Minibinder designs against Malassezia PSF3

The target is the DNA replication complex GINS protein PSF3 from Malassezia.

Target sequence: MNQDYWGIDDILVESQQIPCVFNIDVPGLGYLEGSEEEDIHKHTRLELPYWMAQMLAVYDIITIQQPKPYGARVRSALNASASSVRLRDLVPYWYAMALRLSQLLDSEEMKHWLAKTYMGRLPRIYELSVLLGRTTTHSDALTAGHMQEAGGLTMEMQEFLQGLDENETACTLVPIHKKC

Starting binder sequence: PSFLDPYFELLDEVIGEVDADDSLSEEEKAEKKARVIARFAPIMYEEYQRQRAANGNAPSPFELSQWSDPGNEELDAQISAYIRQAMRERRAQ

Structure prediction before any mutation:
Amino acid sequence: MNQDYWGIDDILVESQQIPCVFNIDVPGLGYLEGSEEEDIHKHTRLELPYWMAQMLAVYDIITIQQPKPYGARVRSALNASASSVRLRDLVPYWYAMALRLSQLLDSEEMKHWLAKTYMGRLPRIYELSVLLGRTTTHSDALTAGHMQEAGGLTMEMQEFLQGLDENETACTLVPIHKKC
Amino acid sequence: PSFLDPYFELLDEVIGEVDADDSLSEEEKAEKKARVIARFAPIMYEEYQRQRAANGNAPSPFELSQWSDPGNEELDAQISAYIRQAMRERRAQ
Repeated sequence: MNQDYWGIDDILVESQQIPCVFNIDVPGLGYLEGSEEEDIHKHTRLELPYWMAQMLAVYDIITIQQPKPYGARVRSALNASASSVRLRDLVPYWYAMALRLSQLLDSEEMKHWLAKTYMGRLPRIYELSVLLGRTTTHSDALTAGHMQEAGGLTMEMQEFLQGLDENETACTLVPIHKKC
Repeated sequence: PSFLDPYFELLDEVIGEVDADDSLSEEEKAEKKARVIARFAPIMYEEYQRQRAANGNAPSPFELSQWSDPGNEELDAQISAYIRQAMRERRAQ
């Protein structure tokens, strides 16, 4: 288990739907809601909660497929401009789920890409943390539609702030130990 | 989710018993493990949905119904009863 997610974050991250393909025929998985099949057959595609996908993948019953929030389109967009993608709109816990997927997929390439993505976005996240001012503006800035007009932050910076995933948002709330 | 951890612990124990059974071929072990997991999954999904409802979350719009093998309904029922009883005993500790 990743120790960075205690309590509510764990529930939310592990409820994400994961595309899966069955590697074997599984008798006794008969009548699923929305399915007319009595059994699950090899090559059947389903989206399952992460915890169920994890359970089935550990025993080689399914192969986990690349979810769209981590697919080629998102990767290309992030490679072109790290700050341009609204990660929150893809998955609220984009980094946390990506880490779990990289472990399940045993993908060092995915881990490397995630690190590059974070590092590419970090300068803008740090800039936001500084501009928000630690004690007086964090709550106001995160209240979105009530922000003191665009005059406090540019429109571009407000859009970036609103597109941060939950892990990145938490970074903007952490006290700045240096320079403060 | 942490409320599913006791189920995973029991599953690991049951899977370990299957792997330790020298009377089974590797194909028989794989089939038996798949059947065991097929019974664990619906029970764990019920608990997952119960916890979501208790926290005020809407049920998933696509629900997993009863996973069953029509030719083995009695066996599946016995396995499910075993799982539920074992979970009650673990919670009593």

All structures and binding outcomes described here come from computation, and none has been measured.

The first design carries N57L, in a loop of the binder, and ranks higher than the start. Asn57 has no consistent partner on the target, whereas Leu57 lies against the target's Ile8 and Ile11. The binder also shifts: its Tyr48 and Arg52 reach target Ile11 and its Phe8 meets target Gln54, while its Pro1 and Tyr45 leave target Trp51 and Met52, respectively. Matching a nonpolar side chain to the isoleucines probably helps, though the shift may contribute too. This becomes the working design.

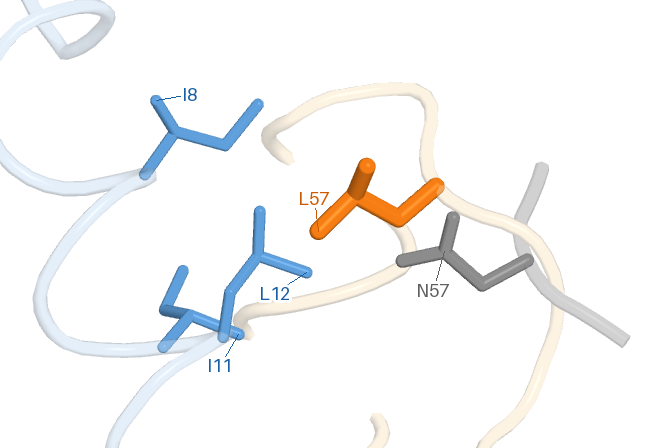
N57L with target Ile8, Ile11 and Leu12, showing the old side chain in gray, the new one in orange and the target's residues in blue. These views use one predicted model apiece and draw its polar contacts as dashes; the description keeps to bonds found in a majority of the models.

Adding A34L, in the binder's second helix, is predicted to boost binding greatly. Ala34 rests against target Val26, while the longer leucine only grazes target Pro27 and Ile61. Elsewhere, binder Ser2 gains a hydrogen bond to target Glu14, binder Phe3 settles against that glutamate, and binder Ala41 meets target Met55. The binder's Tyr48 loses target Ile11, and its Trp67 loses target Tyr31. The leucine's own light contacts hardly explain so large a gain, so its bulk may act by changing how the binder sits. A34L is carried forward.

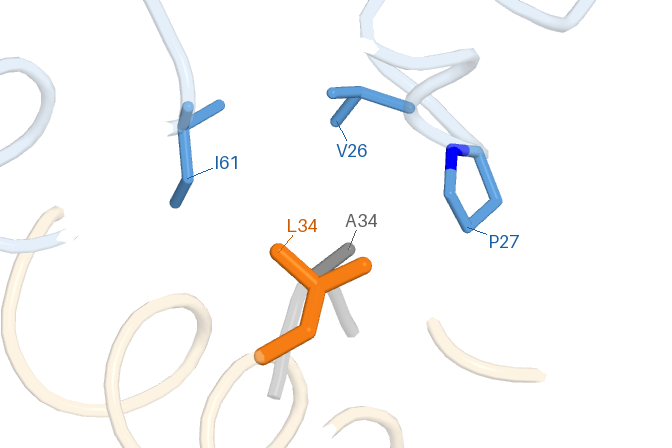
A34L beside the target's Val26, Pro27 and Ile61.

With Q51L, also in the second helix, the design ranks about level with the working design. Gln51 lies against target Ile11, and leucine, although more hydrophobic, only brushes it. Binder Tyr48 trades target Trp51 for Ile11, binder Trp67 picks up target Gly28, and the hydrogen bond from binder Ser2 to target Glu14 disappears. These gains and losses may cancel. Gln51 stays.

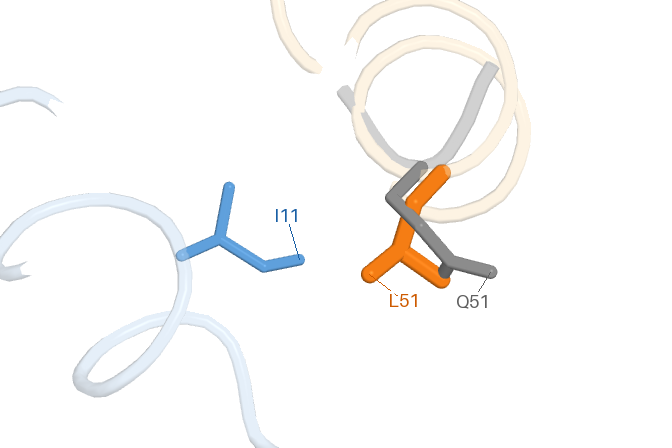
Q51L next to target Ile11.

The next design pairs two binder loop mutations, F3N and W67M, and ranks far lower. Phe3 covers the target's Asp10, Ile11 and Glu14, but the small, polar asparagine only skims Gly7 and Ile11. Trp67 sits among the target's Val26, Leu29, Met52 and Leu56 and hydrogen-bonds to the backbone of Pro27. Methionine has neither the broad ring nor its NH donor, and contacts only target Gly28. Binder Ser65 gains target Tyr31, while binder Ala41 loses target Met55. Removing aromatic surface is the likely cause of the drop, but the cost cannot be divided between the mutations. Neither is kept.

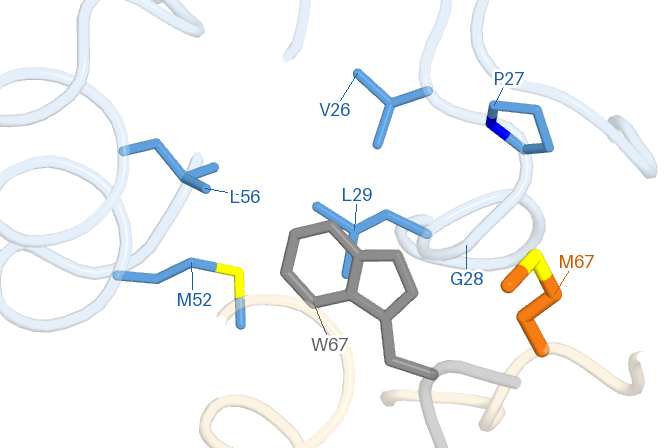
W67M with the target's Val26, Pro27, Gly28, Leu29, Met52 and Leu56.

The loop mutation S68V leaves predicted binding essentially unchanged. In the working design Ser68 has no lasting contact with the target, and valine makes only a glancing one with target Gly28. Glycine offers no side chain to nestle against, so the added methyl groups probably bury little surface. The binder keeps Ser68.

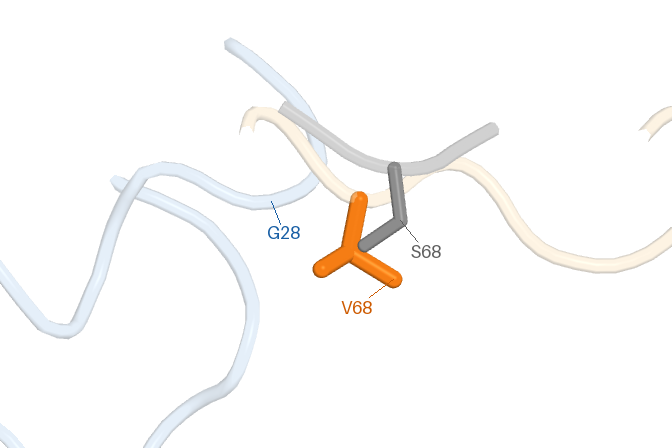
S68V near target Gly28.

Together, Y45H in the second helix and D69I in a loop are predicted to boost binding. His45 lies against target Trp51, as the tyrosine does before it. Asp69 has no regular partner, whereas Ile69 rests on target Pro27, and binder Leu34 now sits firmly against that proline too. Binder Tyr48 leaves target Trp51 for Ile11, contacting it and hydrogen-bonding to its backbone. A nonpolar side chain plausibly suits the proline ring better than a carboxylate does, and the smaller ring at position 45 may let Tyr48 rearrange. Neither mutation is tried alone, so the credit belongs to the pair, and both enter the working design.

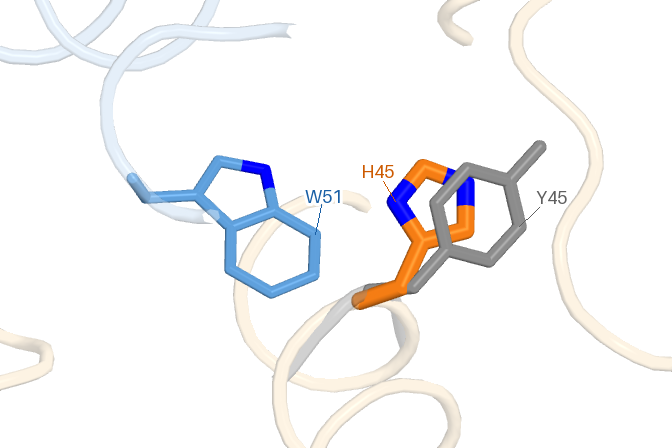
Y45H alongside target Trp51.

N55H, in the binder's second helix, ranks about the same as this new working design. Asn55 already contacts target Ile11. Histidine keeps that contact and extends to target Ile8, which binder Leu57 also reaches. The wider coverage of this target helix brings no predicted benefit, for reasons the contacts do not reveal, and Asn55 is retained.

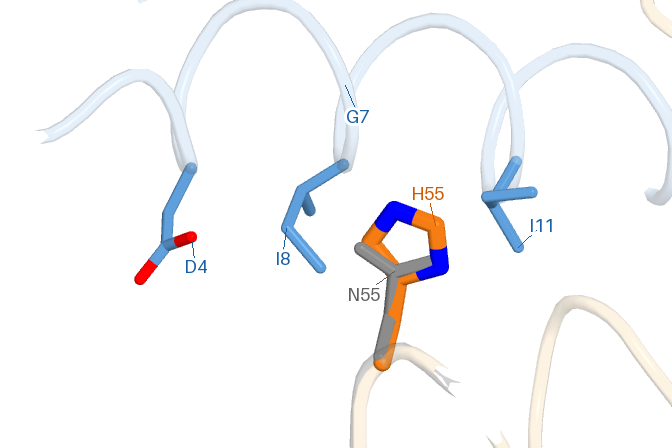
N55H with the target's Asp4, Gly7, Ile8 and Ile11.

Removing a loop side chain with S65G neither raises nor lowers the ranking appreciably. Serine and glycine each make only faint contact with target Tyr31. Binder Leu64 gains a backbone hydrogen bond to that tyrosine, and the binder's Phe3 and Leu57 reach target Trp6 and Ile8, respectively, but binder Phe62 parts from target Leu32. That loss, or the greater flexibility of a glycine loop, may offset the gains. The mutation is set aside.

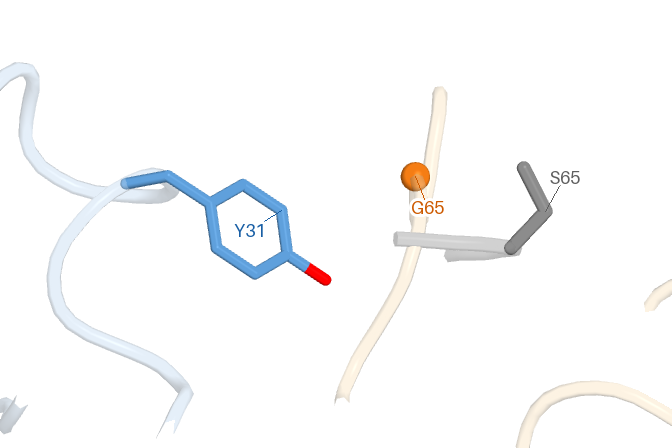
S65G near target Tyr31, with the earlier binder superimposed on the new pose.

D12K reverses a charge in the binder's first helix, and predicted binding holds steady. Aspartate and lysine both just reach target Tyr59, and no contacts change elsewhere. The position appears to lie at the rim of the interface, where the sign of the charge matters little. Asp12 remains.

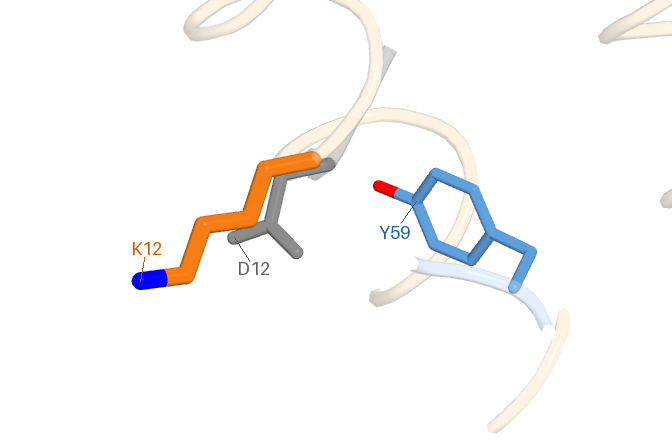
D12K beside target Tyr59.

At the same position, D12A also ranks level with the working design. Alanine keeps the same marginal contact with target Tyr59 that aspartate has. Since acidic, basic and small neutral side chains all fare alike, binder position 12 seems to contribute little to the interface. The working design is unchanged.

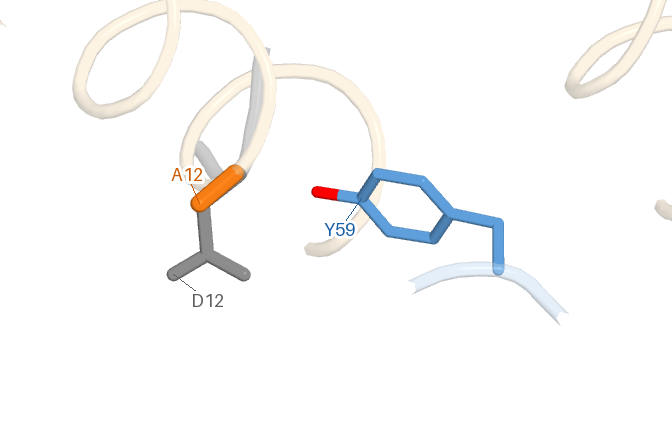
D12A beside target Tyr59.

A design combining F3Y, in the binder's N-terminal loop, with L34I, in its second helix, shows no clear change in rank. Tyr3 preserves the phenylalanine's contacts with target Ile11 and Glu14 and adds Trp6. Ile34 holds target Pro27, as leucine does, and adds Ile61, which binder Ile37 gives up. Binder Met44 meets target Met55, and binder Arg52 hydrogen-bonds to target Ser15. Meanwhile binder Tyr48 returns to target Trp51, losing both its contact and its hydrogen bond with Ile11. Each mutation conserves the character of its side chain, which may be why contacts are redistributed without net gain. Neither is carried forward.

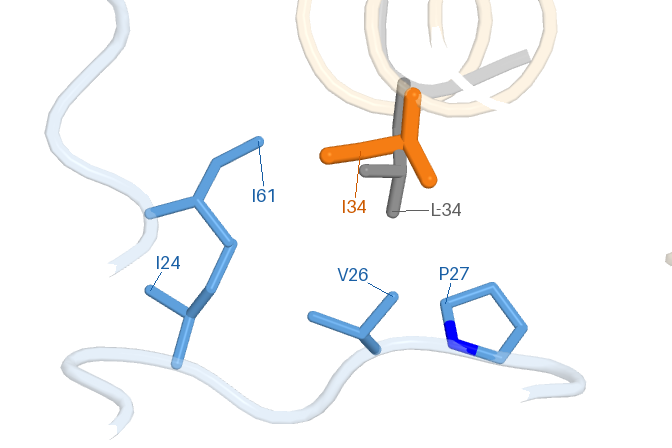
L34I in the design that also carries F3Y, with target Ile24, Val26, Pro27 and Ile61.

On its own, L34I is again predicted to bind about as well as the working design. Isoleucine keeps the leucine's contact with target Pro27 and takes over target Ile61 from binder Ile37, so much the same surface stays covered. Given the earlier comparison with alanine, this suggests that position 34 benefits from aliphatic bulk and is indifferent to where the side chain branches. Leu34 stays.

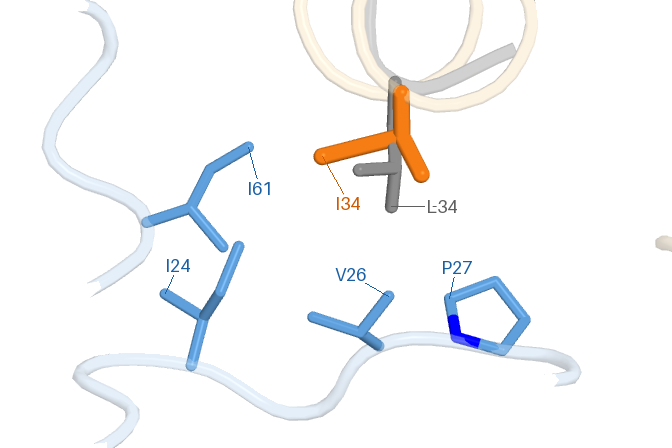
L34I alone, with target Ile24, Val26, Pro27 and Ile61.

The ranking also stays about where it is with the loop mutation Q66G. Gln66 leans on target Tyr31, whereas glycine, with no side chain, makes a backbone hydrogen bond to the same residue. One way of engaging the tyrosine appears to substitute for the other. The working design keeps Gln66.

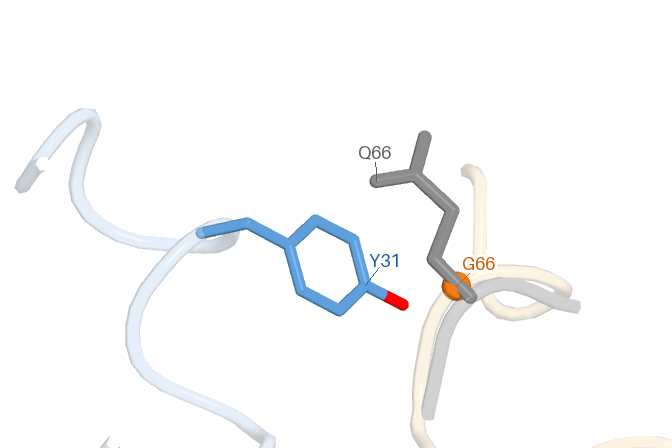
Q66G next to target Tyr31.

S60D places a negative charge in a binder loop and makes little difference to predicted binding. Ser60 has no persistent target contact, and aspartate only grazes target Ser15. Binder Leu57 gains target Ile8, while binder Tyr48 loses its contact with target Ile11 and the hydrogen bond to that residue's backbone. This particular arrangement of Tyr48 therefore seems dispensable, or at least easy to compensate for. Ser60 is retained.

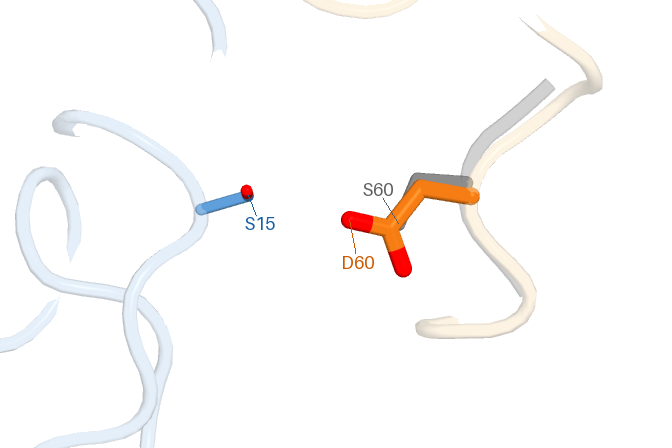
S60D near target Ser15.

L4G, in the binder's first helix, ranks on a par with the working design. Leu4 lies against target Trp51, and glycine makes no dependable contact at all. Binder Phe3 now reaches that tryptophan, while binder Tyr48 loses target Glu14. Replacing a helical leucine with glycine is often costly, but here the neighbouring phenylalanine may cover for it. The mutation is not adopted.

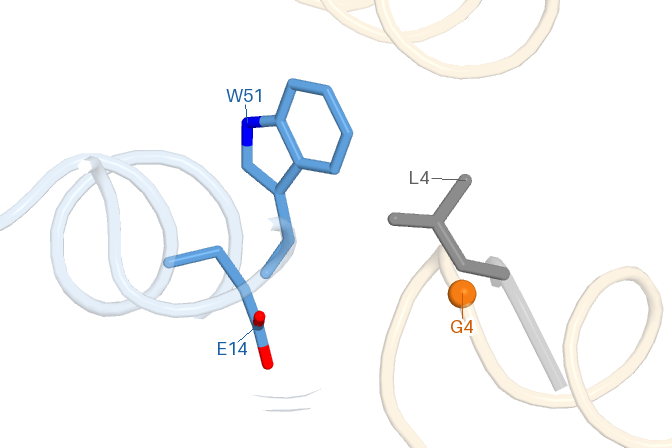
L4G with the target's Glu14 and Trp51.

Enlarging the same residue with L4F likewise leaves the rank about the same. Phe4 keeps the leucine's contact with target Trp51 and extends to Trp6 and Glu14. The binder's Phe3 and Gln51 also meet target Trp6, and its Leu57 meets target Ile8, while its Tyr48 loses target Glu14. Glycine, leucine and phenylalanine all fare alike, so position 4 appears tolerant, and a broader set of contacts need not mean better predicted binding. Leu4 stays.

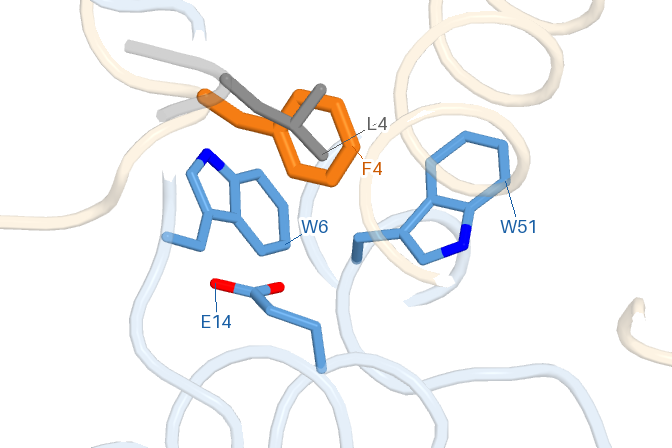
L4F with the target's Trp6, Glu14 and Trp51.

The best design overall is the working design carrying A34L, Y45H, N57L and D69I. It ranks far higher than the start, and its interface is predicted with confidence.

Final binder sequence: PSFLDPYFELLDEVIGEVDADDSLSEEEKAEKKLRVIARFAPIMHEEYQRQRAANGLAPSPFELSQWSIPGNEELDAQISAYIRQAMRERRAQ

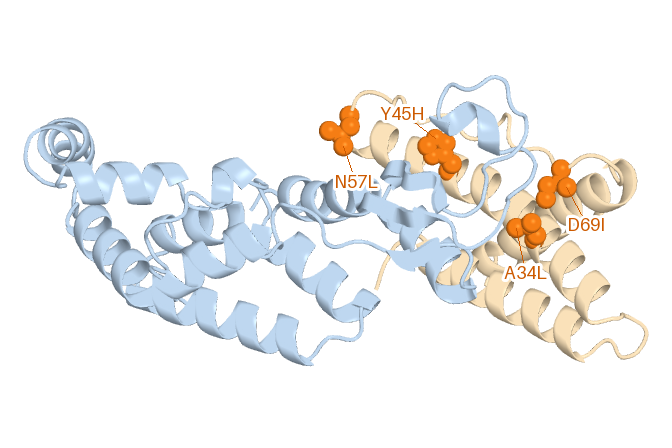
The whole final complex, with the target in pale blue, the binder in pale orange and the side chains that differ from the start as orange spheres.

The predictions favor a binder that covers this target's nonpolar patches with aliphatic and aromatic side chains. At the target helix bearing Ile11, Glu14 and Ser15, they prefer leucine to asparagine at binder position 57, alongside an aromatic ring at position 3 and hydrogen bonds from binder Ser2 and Tyr48. At the target loop around Pro27, they favor leucine or isoleucine at binder position 34, where replacing alanine with leucine gives the largest gain. Binder Trp67 spans that loop and target Leu29 and Met52. Binder Ile69, against target Pro27, is favored jointly with binder His45, against target Trp51.

Much of the remaining modelled interface rests on hydrophobic residues that these designs never vary. The binder's Phe8, Leu11, Ile15, Ile37, Ala41 and Met44 line the target helix running from Trp51 to Tyr59, and its Phe62 and Leu64 gather around target Met52.

The predictions argue most strongly against giving up the aromatic rings at binder positions 3 and 67 together. They show little to gain from the substitutions tried at binder positions 4, 12, 51, 55, 60, 65, 66 and 68, whether these alter charge at the rim, trim a side chain or add further contacts.